Researcher: The binder covers a mostly helical, heavily charged face of ribosomal protein uL29 from an unclassified Peregrinibacteria bacterium, along with its N-terminal tip.

The target sequence is: MLSSQEIKQVESKELLREVEKVKQELDQLVLQNSVGQLKETSKIRQNKHYLARLLTESNRRKNQNLNPK

The starting antibody Fv is: VH: EVQLVESGGGLVQPGGSLRLSCAASGYTINYHTMNWVRQAPGKGLEWVGMINGWTDTIRYNQKFKDRFTISVDKSKNTLYLQMNSLRAEDTAVYYCARSLGSYSSRSLGYWGQGTLVTVSS VL: DIQMTQSPSSLSASVGDRVTITCRASKTISDELAWYQQKPGKAPKLLIYSASYLRSGVPSRFSGSGSGTDFTLTISSLQPEDFATYYCQQYKSLPLTFGQGTKVEIK

Modeller: Every structure and binding outcome here is computed, not measured. Numbering runs sequentially along each chain. Binder residues carry VH or VL, and unprefixed residues are the target's. Each trial is compared with the template, the best design so far.

Researcher: What happens with VH G101Q and VH Y110M in CDR-H3? The glycine grazes L2 and E18, and the tyrosine grazes E6.

Modeller: The variant is predicted to bind more weakly. It has no reliable pose, so contacts cannot explain the loss or assign it to either substitution.

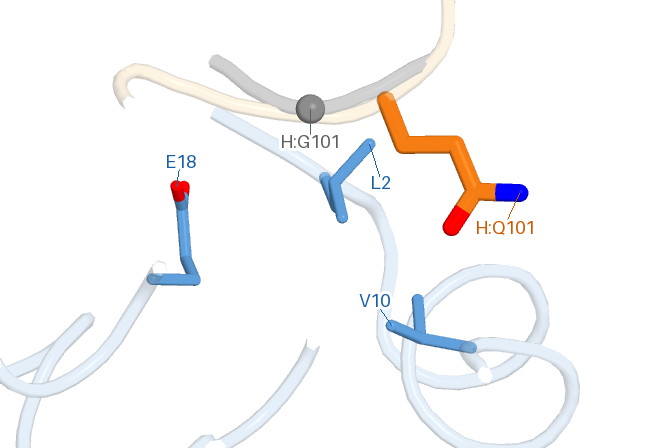
VH G101Q near target L2, V10 and E18, with the old side chain gray, the new one orange and target residues blue. Throughout, dashed lines are the polar contacts of just the one model drawn; only those that persist from model to model count as bonds in the text.

Researcher: And VH S102P, next door? The serine hydrogen-bonds to the M1 backbone and, through its own backbone, to E18.

Modeller: Binding is predicted to be weaker. Proline rests against L2 and E18 but makes neither bond. Its missing backbone NH probably matters beside that glutamate.

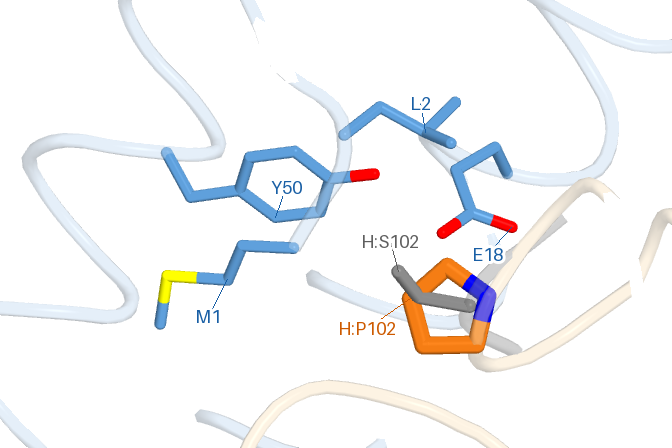
VH S102P with target M1, L2, E18 and Y50.

Researcher: In CDR-L1, VL D31 forms salt bridges with K13 and R17. What does VL D31E do?

Modeller: Predicted binding is about the same, so the template stays. Glutamate pairs only with K13, suggesting that one bridge can suffice here.

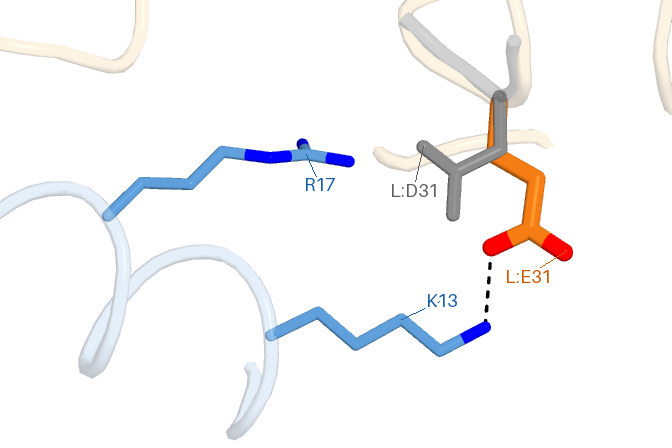
VL D31E with target K13 and R17.

Researcher: How about VH S102L with VH Y103F? The serine bonds to M1 and E18. The tyrosine lies against E18, K21, V22 and E25 and hydrogen-bonds to N47.

Modeller: This pair is predicted to bind more tightly and becomes the template. Leucine packs against M1, phenylalanine keeps the ring contacts without the N47 bond, and both retain backbone bonds to E18. VH Y31 also gains a bond to Q46. Nonpolar packing plausibly outweighs the lost hydroxyls, though neither substitution can be credited alone.

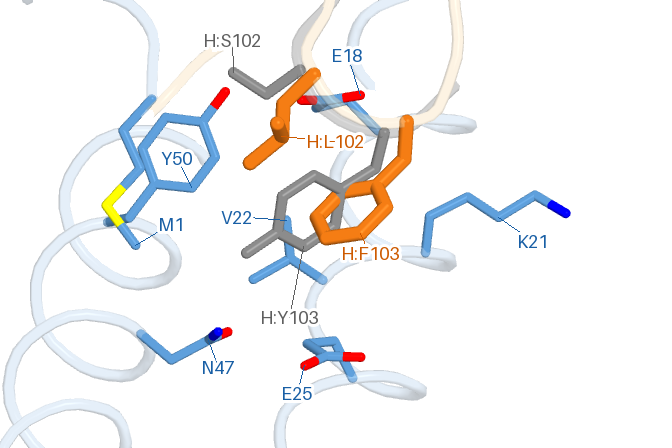
VH S102L and VH Y103F with target M1, E18, K21, V22, E25 and N47.

Researcher: Take VH Y110K with VL Y53D. The first tyrosine brushes E6, and the second, in CDR-L2, rests on E11.

Modeller: The prediction is much weaker binding. Lysine finds no stable partner, while aspartate puts negative charge beside E11. Repulsion is a likely contributor, but the two effects are not separated.

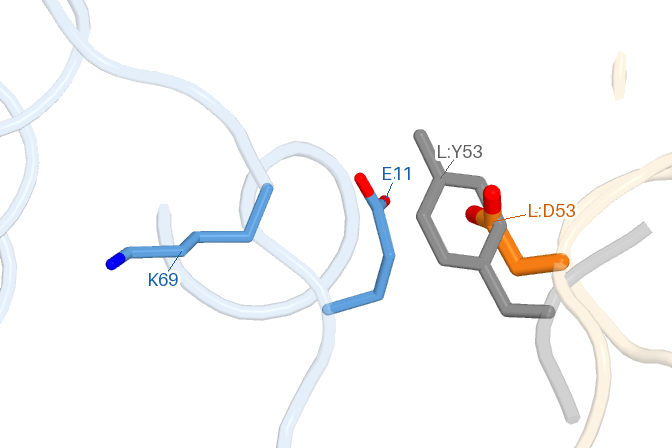
VL Y53D with target E11 and K69.

Researcher: What about VH H32I with VH F103K? The CDR-H1 histidine bonds to the M1 backbone and touches L2, while the phenylalanine spans E18, K21, V22 and E25.

Modeller: Together they are predicted to bind far more weakly. No dependable pose emerges, so losing the ring's packing or the histidine's bond is only a possible cause.

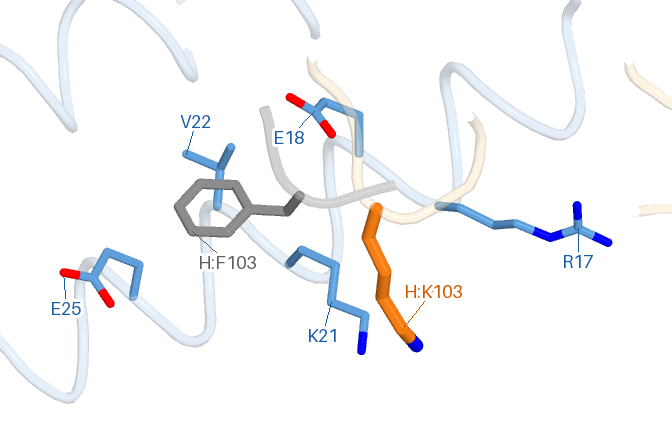
VH F103K laid onto the template's pose, with target R17, E18, K21, V22 and E25.

Researcher: And VH H32K alone, replacing the same contacts with M1 and L2?

Modeller: That is also predicted to bind much more weakly. Lysine keeps the M1 bond and gains a salt bridge with E6, but leaves L2, and VH Y31 loses its bond to Q46. The new charge pair apparently cannot make up for a disturbed fit.

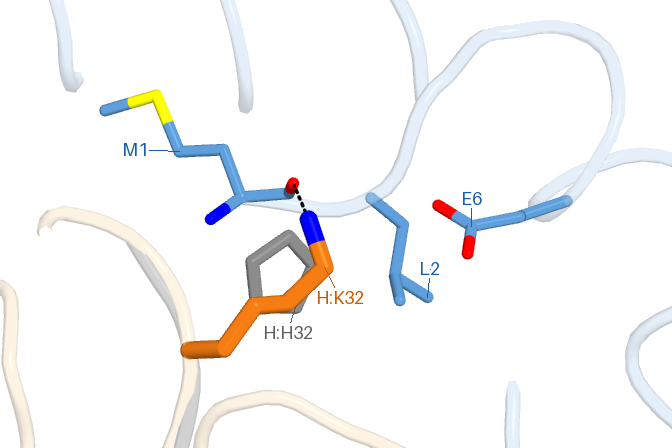
VH H32K with target M1, L2 and E6.

Researcher: Consider VH Y31W with VH S104Q. The tyrosine packs on M1 and bonds to its backbone and to Q46. The serine touches R17 and bonds to E18 and the backbones of E14 and E18.

Modeller: Predicted binding becomes far weaker. Tryptophan keeps the M1 contacts but merely touches Q46. Glutamine lies along R17 and K21, keeping only the bond from its own backbone to E18. The larger side chains seem to break up the hydrogen-bond network, though their shares are unknown.

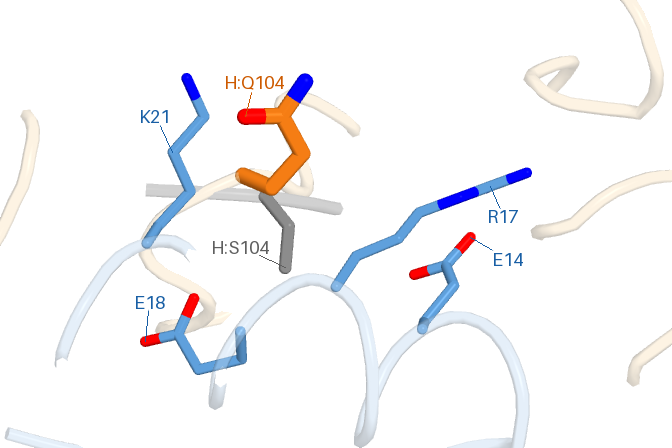
VH S104Q with target E14, R17, E18 and K21.

Researcher: What comes of VL S50N with VL Y53D? Both original residues touch E11, and the serine hydrogen-bonds to it.

Modeller: They are predicted to bind much more weakly, with no trustworthy pose. Both variants containing VL Y53D fare badly, which fits repulsion from E11 without isolating it.

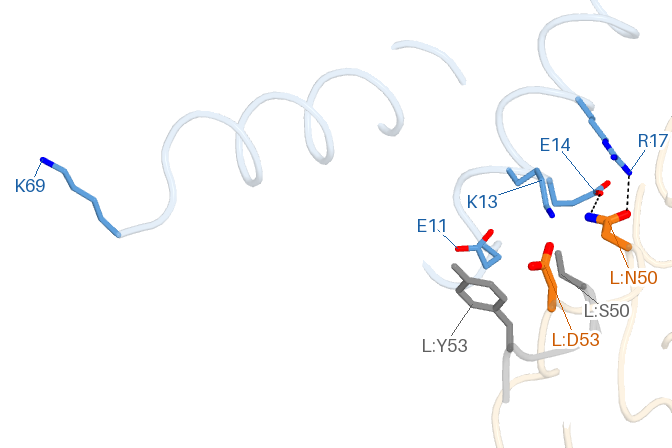
VL S50N and VL Y53D with target E11, K13, E14 and R17.

Researcher: Framework residue VL Y49 lies against E11 and E14 and bonds to the Q9 and E11 backbones. How does VL Y49R fare?

Modeller: It is predicted to bind more weakly. Arginine keeps only the Q9 bond and forms no salt bridge. The ring's broad contact appears more useful here than an opposite charge.

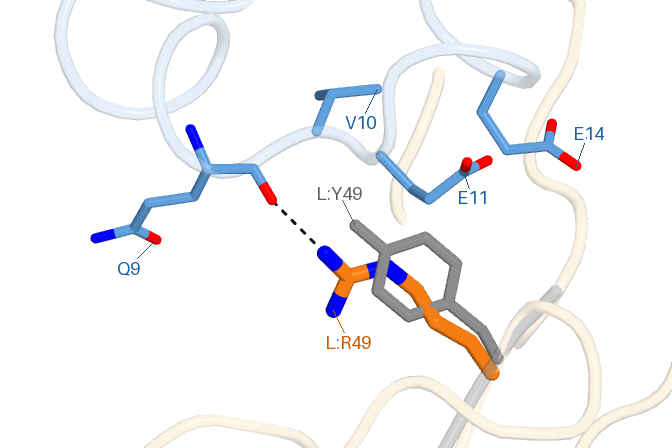
VL Y49R with target Q9, V10, E11 and E14.

Researcher: What of VH W54Q with VL S50W? The CDR-H2 tryptophan contacts M1, E25, K43 and Q46, with a backbone bond to K43. The serine bonds to E11.

Modeller: Far weaker binding is predicted, and the pose is uncertain. Removing a broad packing surface or crowding E11 could each be responsible.

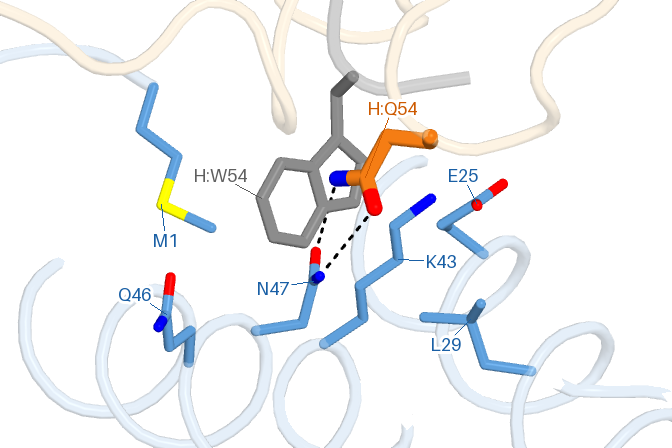
VH W54Q with target M1, E25, K43, Q46 and N47.

Researcher: And VH F103H, at the ring covering E18, K21, V22 and E25?

Modeller: The variant is predicted to bind far more weakly. Histidine gains a bond to E25 and touches Y50 but leaves K21, while VH L102 loses its M1 packing and E18 bond. The smaller, polar ring probably seats the loop differently.

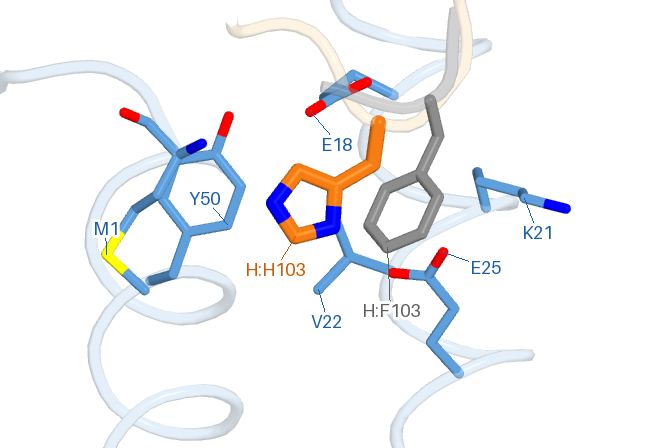
VH F103H with target M1, E18, K21, V22, E25 and Y50.

Researcher: What does VH F103W do on that same patch?

Modeller: Again, predicted binding is much weaker. Tryptophan keeps the backbone bond to E18 but packs only against K21 and E25, and VH L102 loses the same contacts. The site seems to fit a single six-membered ring best.

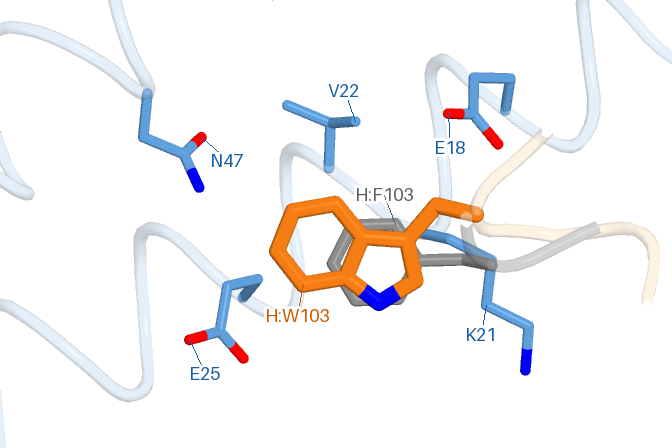
VH F103W with target E18, K21, V22, E25 and N47.

Researcher: Then VH G101L, where the glycine scarcely reaches L2 and E18?

Modeller: This one is predicted to bind more tightly and becomes the template. Leucine packs against L2, V10, E14 and E18, and VH S104 gains packing on E18. It probably fills a gap lined by nonpolar side chains and the glutamates' carbon stems. The earlier glutamine, tried with a second substitution, was comparable in size but polar.

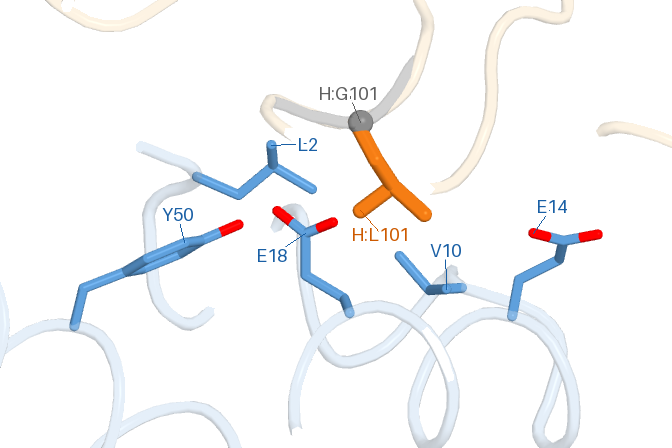
VH G101L with target L2, V10, E14, E18 and Y50.

Researcher: How about VH L102P with VL S52K? The leucine packs on M1 and makes a backbone bond to E18, and the serine has no lasting contact.

Modeller: They are predicted to bind much more weakly. Proline shifts to L2 and Y50 without the E18 bond, VH Y31 loses its backbone bond to M1, and lysine stays unengaged. Proline is the likelier cause, given its earlier result alone.

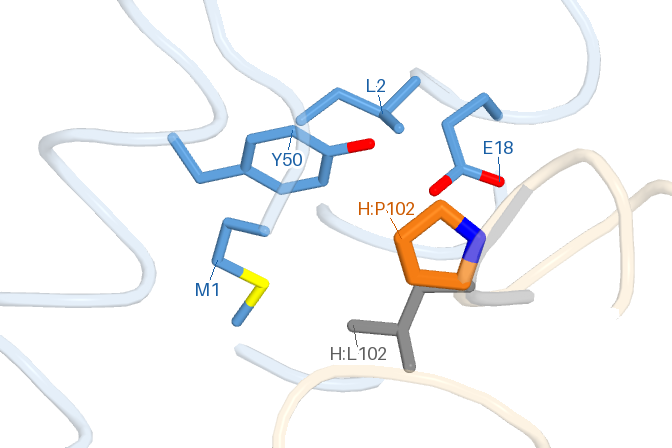
VH L102P with target M1, L2, E18 and Y50.

Researcher: What about VH T28S in CDR-H1, where the threonine has no steady partner?

Modeller: Predicted binding is essentially unchanged, and the template is kept. Serine makes no steady contact either, so the lost methyl presumably matters little.

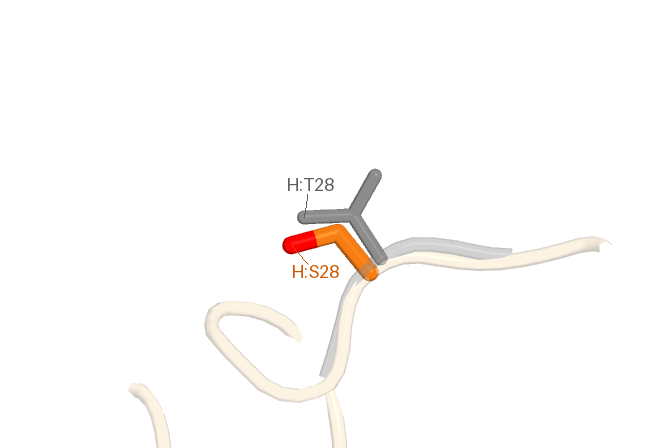
VH T28S, with no target residue close enough to be drawn.

Researcher: In CDR-L3, VL Y91 packs against E14 and hydrogen-bonds to it. What does VL Y91M do?

Modeller: Binding is predicted to be weaker. Methionine hardly reaches E14, and probably suffers from lacking both the ring and the hydroxyl.

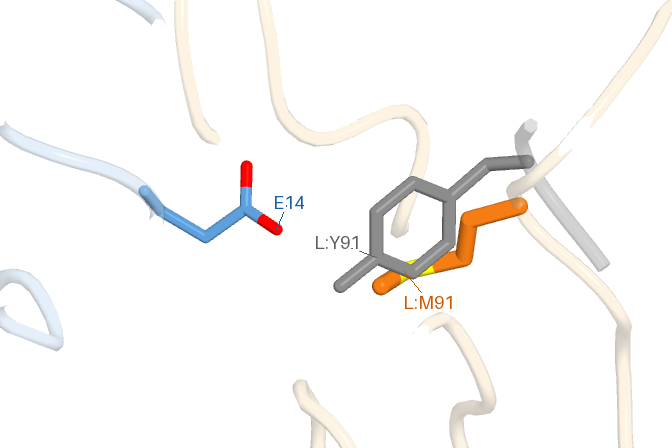
VL Y91M with target E14.

Researcher: Which design is best overall?

Modeller: The one carrying VH G101L, VH S102L and VH Y103F. It is predicted to bind far more tightly than the start, with a confidently modelled interface.

Its sequence is: VH: EVQLVESGGGLVQPGGSLRLSCAASGYTINYHTMNWVRQAPGKGLEWVGMINGWTDTIRYNQKFKDRFTISVDKSKNTLYLQMNSLRAEDTAVYYCARSLLLFSSRSLGYWGQGTLVTVSS VL: DIQMTQSPSSLSASVGDRVTITCRASKTISDELAWYQQKPGKAPKLLIYSASYLRSGVPSRFSGSGSGTDFTLTISSLQPEDFATYYCQQYKSLPLTFGQGTKVEIK

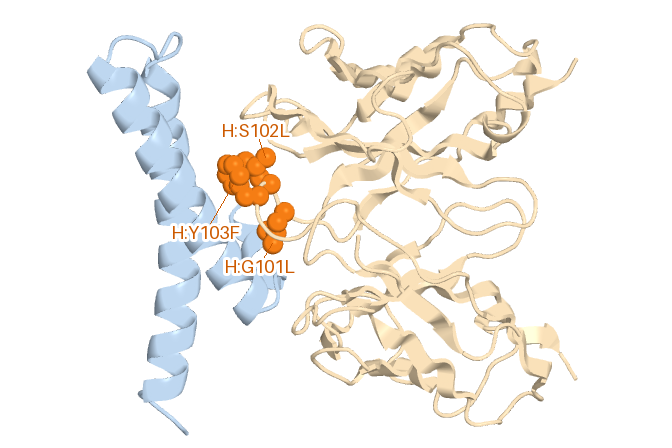
The final complex, with the target pale blue, the binder pale orange and side chains that differ from the start as orange spheres.

Researcher: So what does this target want from a binder?

Modeller: The predictions favor a nonpolar CDR-H3 core despite the charged surface: leucine at VH 101 against L2 and V10, leucine at VH 102 against M1, and phenylalanine at VH 103 across K21, V22 and E25. The backbone at VH 102 to 104 bonds to E18, helped by the small serine at VH 104.

Around that core, they favor keeping VH H32, with VH Y31 and VH W54 against M1 and Q46. VL Y49, VL S50, VL Y53 and VL Y91 supply rings and hydroxyls for E11 and E14. An acid at VL 31 meets K13, and VH R98 pairs with E6.

They disfavor proline at VH 102, histidine or tryptophan at VH 103, and trading a fitted ring for a positive charge at VH 32 or VL 49. Less certainly, they argue against an acid beside E11.